# Mutational analysis of a nanobody against a Neorhizobium regulator

The target is a putative transcriptional regulator from Neorhizobium, possibly a single domain of it. The site considered here spans helices, strands and their connecting loops.

Target sequence: MATLRINIATASDIIADFEASRNPGKPTYSFATWQDLHAALTPNRVAILAAMKNRGGMTMREVSRLVKRDFRPVHADLAGLLKIGLLDRHEAGVIFPYTDVHIDISDISKAA

Starting nanobody: EVQLVESGGGLVQAGGSLRLSCVASGISLAFGRNAWYRQPPGNERDWVATILGDKTVYADSVKGRFTVSRDNAKNTLYLQMNSLEPEDTATYYCWDNFKQIWGQGTLVTVSS

Predicted structure:
């Protein structure tokens, strides 16, 4: 089982990662700011990821039907998610290769 | 699937400059947390600089001399190294934090 971990990283977090890179822990997807996270993880995009959990690879049309939205806006959301690396290409189309998503924004002041 | 390839290393005299490149395939660097590390001969790998979004953070030993940047159209990370000193001699590595992938490295030798 794979968990996608998302946070907002500060300069202090980045410096601390030097030690983590020598002894890497679990991979974490970091945004520089809350604004970047908010722009990348819109409600529509989060709904896509939630729907794709535990489903394996699927075509973009299958995703559109799964979330019951028009294909063109879903295709745009999927392209954006592929570009930022939160979705992967798959032989069958696209895949969300995680079973859970954990978002840590415990210090919201980092977003400012 | 995901690959980072460094280039631009070589022999340079003290006070000189070099620009290192890291070309990515299989992921977009536009939104990632990416770093340069270096390994001096006979020593452990040391952190040099990190880029995340518009944030750049540098090790104290390179501040003011090195600049990390990214060209999203070429999917390439750069390290501009100015005012090089013999202690900058090392193999320089590109790193992607999310995929936890190292490049093969490029050797920089700074002669006095």
């Amino acid at each position: 089982m794979a968990t996608l971990r998302i946070n907002i990283a500060t300069a202090s977090d980045i410096i601390a990662d030097f030690e983590a890179s020598r002894n890497p822990g679990k991979p974490t997807y970091s945004f520089a700011t809350w604004q970047d996270l908010h722009a990348a993880l819109t409600p529509n995009r989060v709904a896509i990821l939630a729907a794709m959990k535990n489903r394996g690879g699927m075509t973009m049309r299958e995703v559109s039907r799964l979330v019951k939205r028009d294909f063109r806006p879903v295709h745009a959301d999927l392209a954006g998610l592929l570009k930022i690396g939160l979705l992967d290409r798959h032989e069958a189309g696209v895949i969300f290769p995680y079973t859970d998503v954990h978002i840590d924004i415990s210090d919201i002041s980092k977003a400012a | 699937e995901v690959q980072l390839v460094e280039s631009g290393g070589g022999l340079v005299q003290a006070g000189g400059s070099l620009r290192l490149s890291c070309v990515a395939s299989g992921i977009s660097l536009a939104f990632g947390r990416n770093a340069w590390y270096r390994q001096p001969p006979g020593n452990e790998r040391d952190w040099v600089a990190t880029i995340l979004g518009d944030k750049t953070v540098y090790a104290d030993s390179v501040k003011g001399r090195f600049t990390v940047s990214r060209d999203n159209a070429k999917n390439t990370l750069y390290l501009q190294m100015n005012s090089l000193e013999p202690e900058d001699t090392a193999t320089y590595y590109c790193w992607d934090n999310f995929k936890q992938i190292w490049g093969q490295g490029t050797l920089v030798t700074v002669s006095s």

All structures are computed, and every statement about binding is a prediction drawn from them, not a measurement. Numbering is sequential along each chain and follows no antibody scheme.

## 1. Position 34

The first variant puts leucine in place of Asn34, a CDR1 residue without stable target contacts. Predicted binding is essentially unchanged, and the starting design remains the running best. Leucine also makes no lasting contact, while gains and losses elsewhere apparently balance.

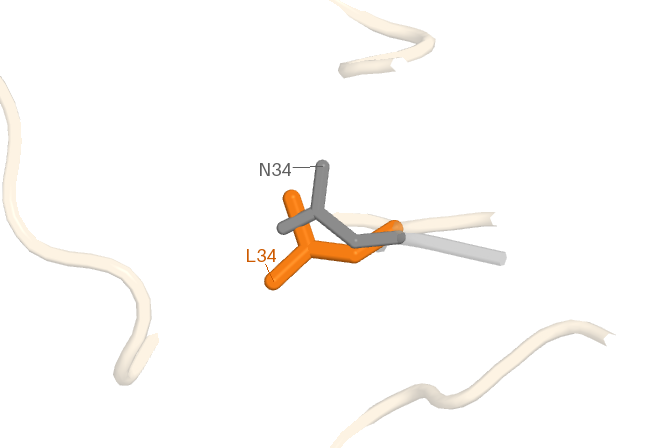
Leucine (orange) in place of binder Asn34 (gray), with no target residue (blue in other close-ups) near enough to draw. Throughout, dashed lines are the polar contacts of just the one model drawn; the description keeps to bonds found in a majority of the models.

## 2. Positions 52 and 97

Glutamate in place of Leu52 (CDR2) accompanies aspartate in place of Asn97 (CDR3). The leucine touches target Ala9, Ser30 and Ala32; the asparagine hydrogen-bonds to the target's Thr28 backbone. The modelled interaction gets weaker. No reliable pose emerges, and neither mutation can be blamed individually.

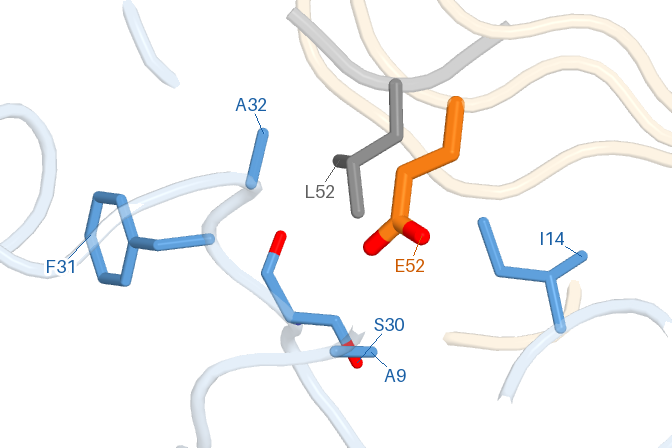
Glutamate in place of Leu52, near target Ala9, Ser30 and Ala32.

## 3. Position 33

Methionine goes in place of Arg33, which forms a salt bridge with target Asp17 and a hydrogen bond with Ser30. A predicted gain makes this the running best. Methionine rests against target Ile14 and Phe18, and binder Ala35 and Thr50 also reach that phenylalanine. This helical face seems to reward nonpolar packing over arginine's polar bonds.

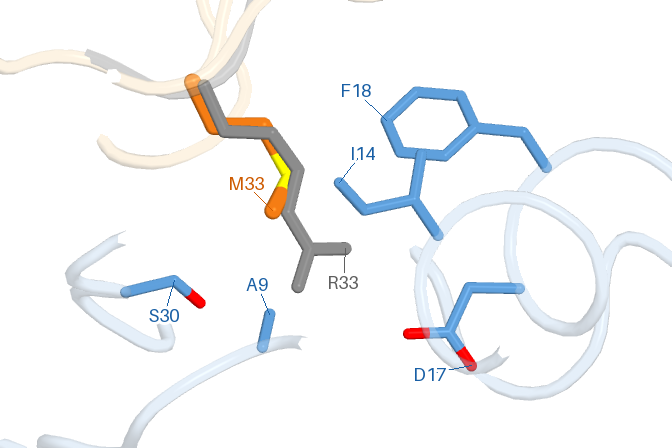
Methionine in place of Arg33, near target Ile14, Asp17 and Phe18.

## 4. Position 53

This variant has leucine in place of Gly53, which only grazes target Ala32. The result is a predicted loss, although leucine reaches target Ala32 and Asp36. The contacts do not explain this; CDR2 may need glycine's backbone freedom.

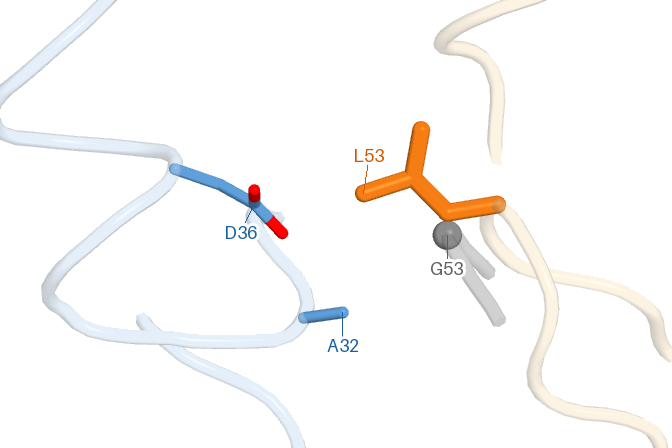
Leucine in place of Gly53, beside target Ala32 and Asp36.

## 5. Position 52

Lysine is tried in place of Leu52, which now lies against target Ile14, Ser30, Phe31 and Ala32. The modelled interaction gets much weaker. The pose shifts, leaving lysine against target Ala11, Ile14 and Ile15, perhaps because the original patch accommodates charge poorly.

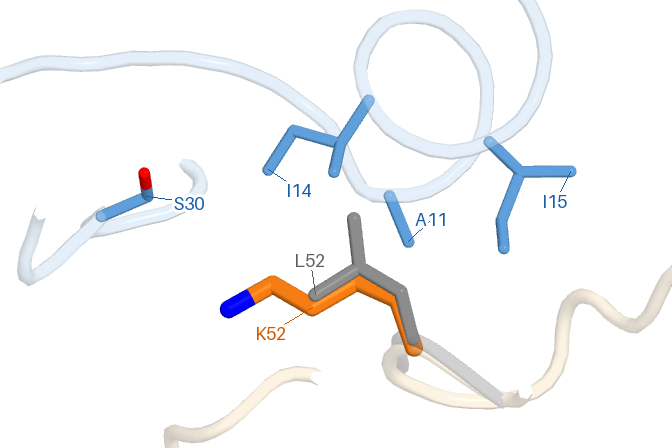
Lysine in place of Leu52, near target Ala11, Ile14 and Ile15, with the earlier binder overlaid on the new pose.

## 6. Positions 52 and 98

Phenylalanine in place of Leu52, on that same patch, joins tyrosine in place of Phe98, which contacts target Leu4, Thr28 and Tyr29. A large predicted loss follows. Position 52 keeps its partners, while tyrosine retains only target Tyr29 and adds a hydrogen bond to the Gly85 backbone. Extra bulk at either position could be responsible.

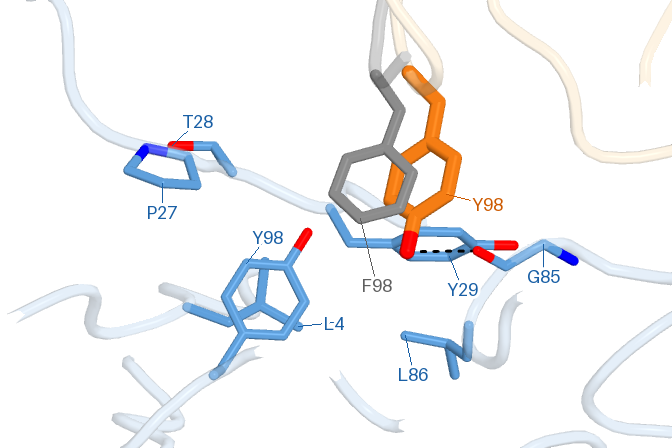
Tyrosine in place of Phe98, near target Leu4, Tyr29 and Gly85.

## 7. Position 52

Aspartate in place of Leu52 again changes the side chain facing target Ile14 and Ser30 through Ala32. Predicted binding falls sharply. Aspartate touches target Ala9 and Ile14 and hydrogen-bonds to Ser30, but leaves Phe31 and Ala32. The bond probably cannot repay the cost of burying a charge.

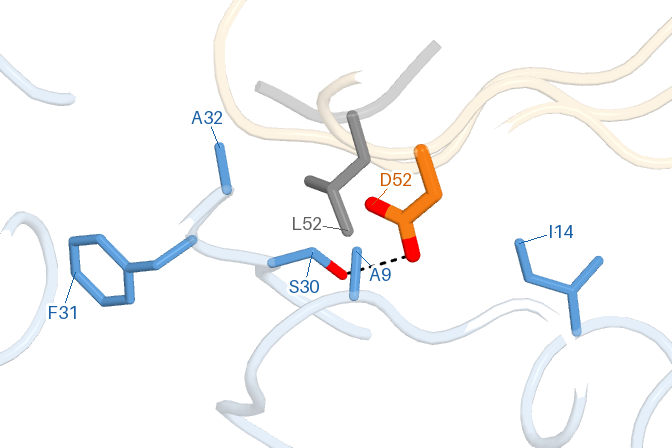
Aspartate in place of Leu52, near target Ala9, Ile14 and Ser30.

## 8. Position 55

Leucine comes in place of Lys55, which touches target Ala32 and hydrogen-bonds to the Ala9 and Ala32 backbones. The modelled interaction gets stronger, and the mutation is carried forward. Leucine meets target Ala11 and Ile14, plausibly extending the nonpolar cover over the helix.

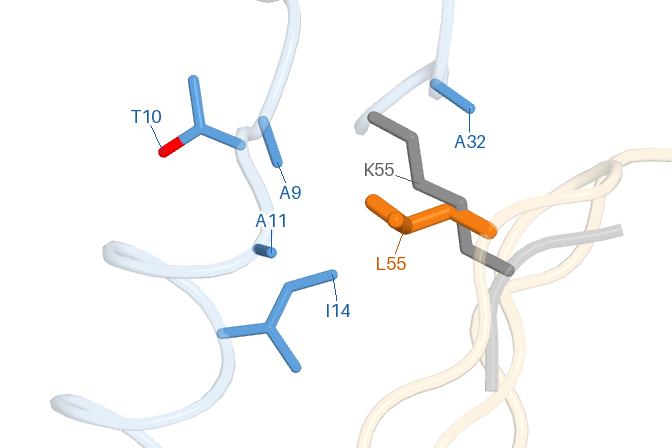
Leucine in place of Lys55, near target Ala11, Ile14 and Ala32.

## 9. Positions 52 and 100

Isoleucine in place of Leu52 is paired with lysine in place of Gln100. The leucine contacts target Ile14 and Ser30 through Ala32; the glutamine just brushes target Pro24. Together they give a predicted gain, and both enter the running best. Isoleucine exchanges target Ile14 for Ala9, while lysine finds no steady partner. These contacts do not reveal which mutation helps.

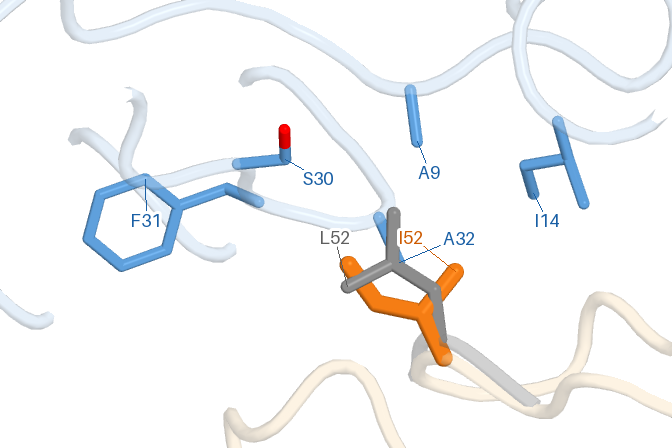
Isoleucine in place of Leu52, near target Ala9, Ile14 and Phe31.

## 10. Position 35

Proline is tried in place of Ala35, which touches target Phe18. The modelled interaction weakens. Proline keeps that contact, but binder Tyr37 loses its own with Phe18. Lacking an amide hydrogen, proline may disturb the local backbone.

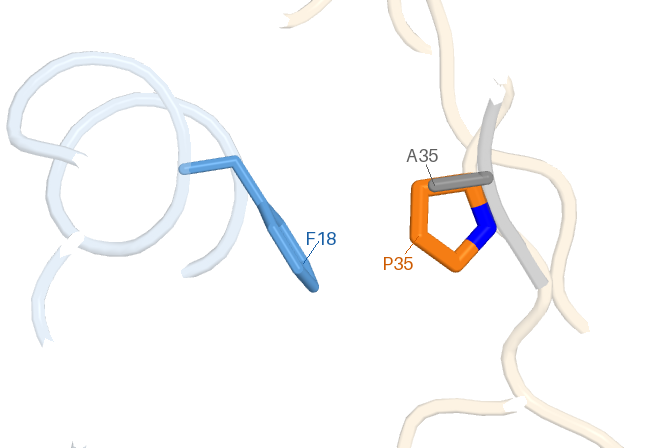
Proline in place of Ala35, beside target Phe18.

## 11. Positions 31 and 99

Asparagine in place of binder Phe31 accompanies arginine in place of Lys99. The phenylalanine contacts target Phe31, Asp36, Ala40 and Ile84; the lysine bonds to the target's Gly85 backbone and pairs with Asp88. The predicted loss is large. In a shifted pose, arginine preserves both polar links, whereas asparagine only hydrogen-bonds to the target's Lys83 backbone. Lost aromatic packing is a plausible cause, though neither mutation is tested alone.

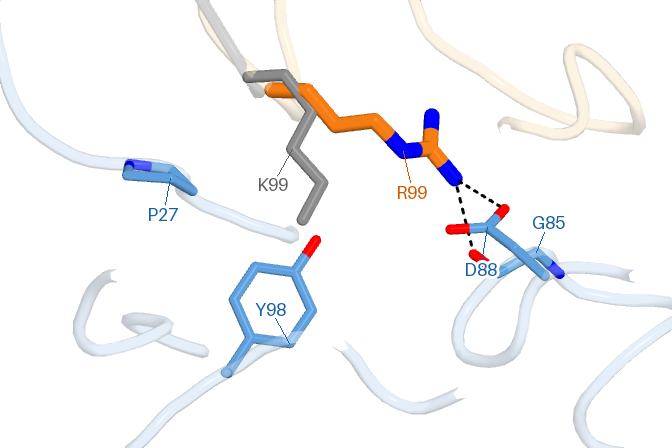
Arginine in place of Lys99, near target Gly85 and Asp88, with the earlier binder overlaid on the new pose.

## 12. Positions 55 and 98

This variant has histidine in place of Leu55, which touches target Thr10, Ala11 and Ile14, and aspartate in place of Phe98, which touches target Leu4, Thr28, Tyr29 and Tyr98. The modelled interaction gets far weaker, with no dependable pose. Both mutations bring polarity to largely nonpolar contacts, so either may contribute.

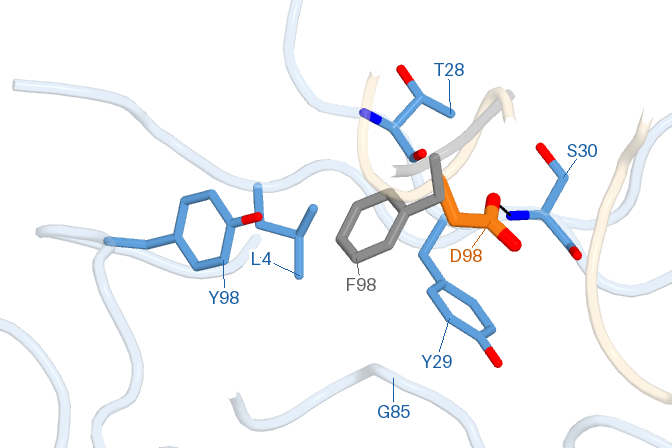
Aspartate in place of Phe98, near target Leu4, Tyr29 and Tyr98.

## 13. Position 52

Leucine returns in place of Ile52, which contacts target Ala9 and Ser30 through Ala32. Predicted binding holds about level, and isoleucine stays. Leucine trades target Ala9 for Ile14, suggesting that the two isomers fit comparably.

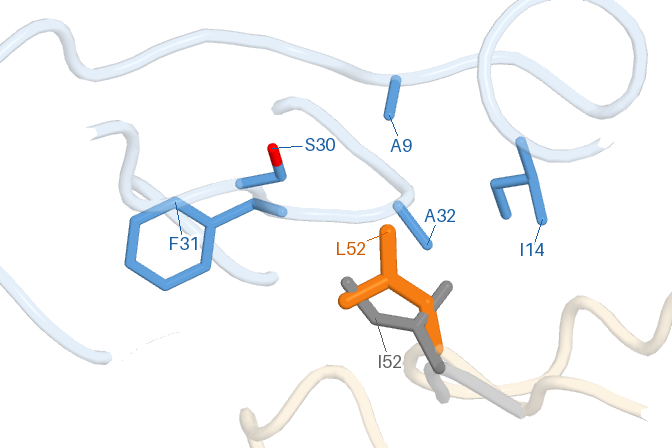
Leucine in place of Ile52, near target Ala9, Ile14 and Ser30.

## 14. Position 52

Phenylalanine goes in place of Ile52, against target Ala9 and Ser30 through Ala32. A large predicted loss results. The ring finds the same partners as leucine, but binder Val57 loses target Ala11 and Ile14, and binder Phe98 loses target Leu4. Its bulk probably displaces other parts of the interface.

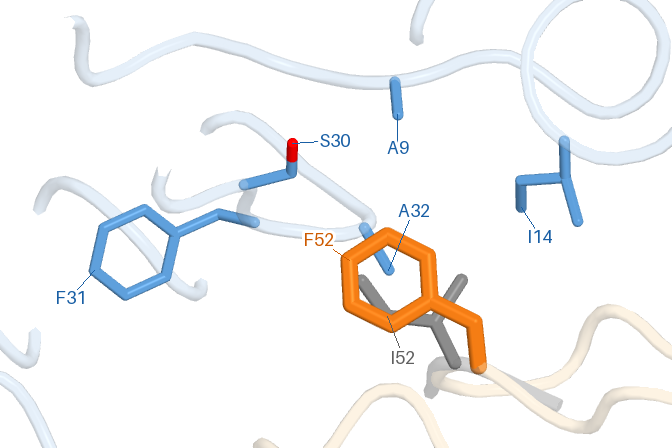
Phenylalanine in place of Ile52, near target Ile14, Phe31 and Ala32.

## 15. Position 97

Glutamate is tried in place of Asn97, which now rests on target Phe18. The modelled interaction gets weaker. The contact persists, so the cost may lie in holding a negative charge beside an aromatic ring.

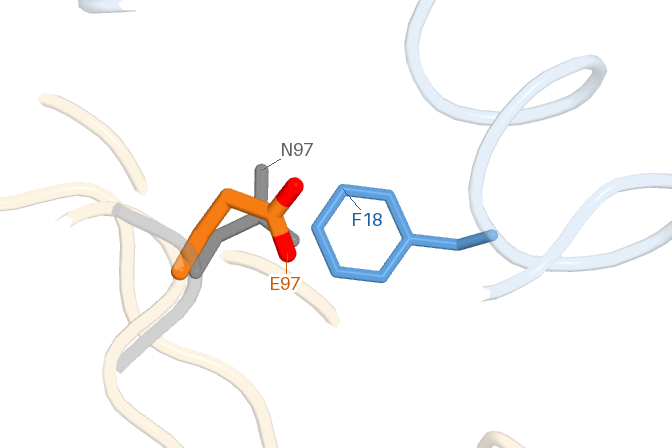
Glutamate in place of Asn97, beside target Phe18.

## 16. Position 99

Tyrosine in place of Lys99 alters the partner of target Gly85 and Asp88. Predicted binding drops steeply, and no trustworthy pose is found. Tyrosine cannot form lysine's salt bridge, which is a likely reason.

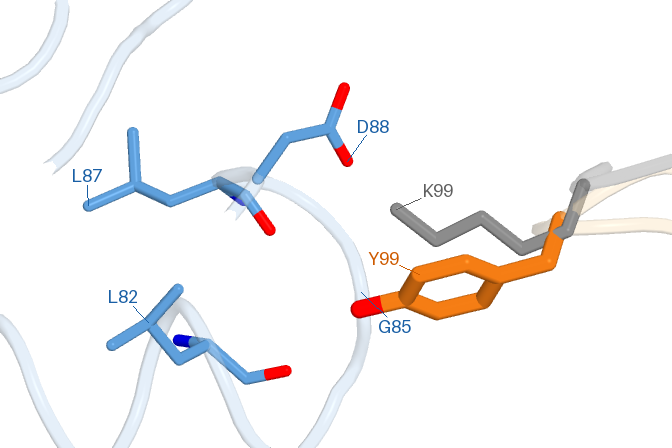
Tyrosine in place of Lys99, overlaid on the earlier pose near target Gly85 and Asp88.

## 17. Position 97

Phenylalanine comes in place of Asn97, a neighbor of target Phe18. The modelled interaction gets much weaker. The new ring makes no stable contact, and binder Met33 and Ala35 both lose that target residue, suggesting too little room for a large side chain.

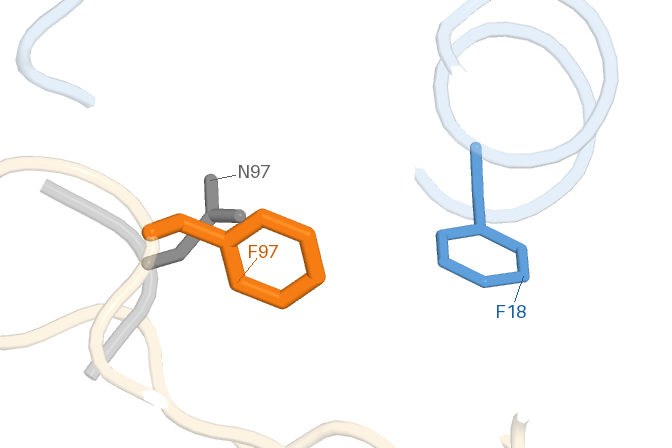
Phenylalanine in place of Asn97, with target Phe18.

## 18. Position 98

Aspartate alone goes in place of Phe98, which lies against target Leu4, Thr28, Tyr29 and Tyr98. The outcome is a large predicted loss, without a reliable pose. A short, charged side chain apparently cannot replace the ring on this surface.

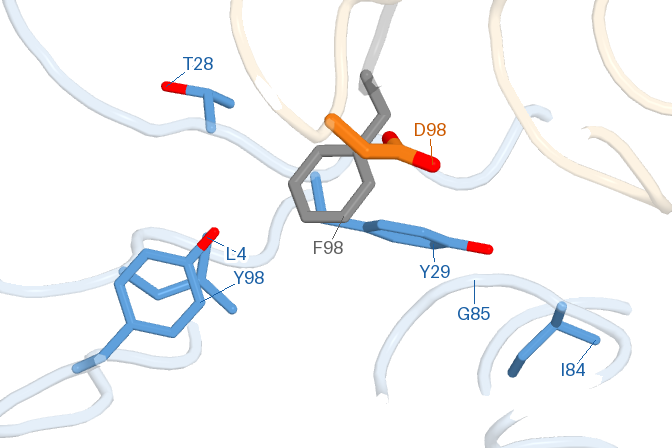
Aspartate in place of Phe98, near target Leu4, Thr28 and Tyr29.

## The resulting design and the target's preferences

The overall best is variant 9, with methionine in place of Arg33, isoleucine in place of Leu52, leucine in place of Lys55 and lysine in place of Gln100. Its interface is confidently modelled, and its predicted binding is far stronger than the starting design's.

Final nanobody: EVQLVESGGGLVQAGGSLRLSCVASGISLAFGMNAWYRQPPGNERDWVATIIGDLTVYADSVKGRFTVSRDNAKNTLYLQMNSLEPEDTATYYCWDNFKKIWGQGTLVTVSS

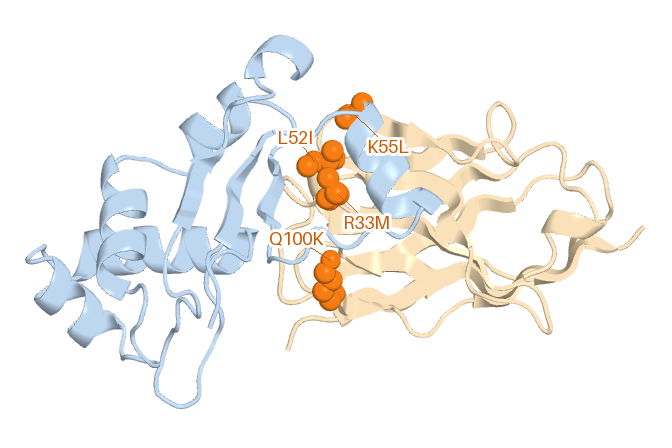
The final complex, with the target pale blue, the binder pale orange and mutated side chains as orange spheres.

The predictions favor nonpolar cover over the target helix bearing Ile14 and Phe18, supplied by binder Met33 and Leu55 alongside Ala35, Tyr37, Trp47, Thr50 and Val57. Binder position 52 suits isoleucine or leucine. In CDR3, they favor phenylalanine at 98 against target Leu4 and Tyr29, and a positive side chain at 99, as with lysine, facing target Asp88. The ring of binder Phe31 probably matters too, although that evidence comes from a paired mutation.

On the binder, the predictions disfavor charge or an aromatic ring at 52, leucine at 53, proline at 35, glutamate or phenylalanine at 97, aspartate at 98 and tyrosine at 99.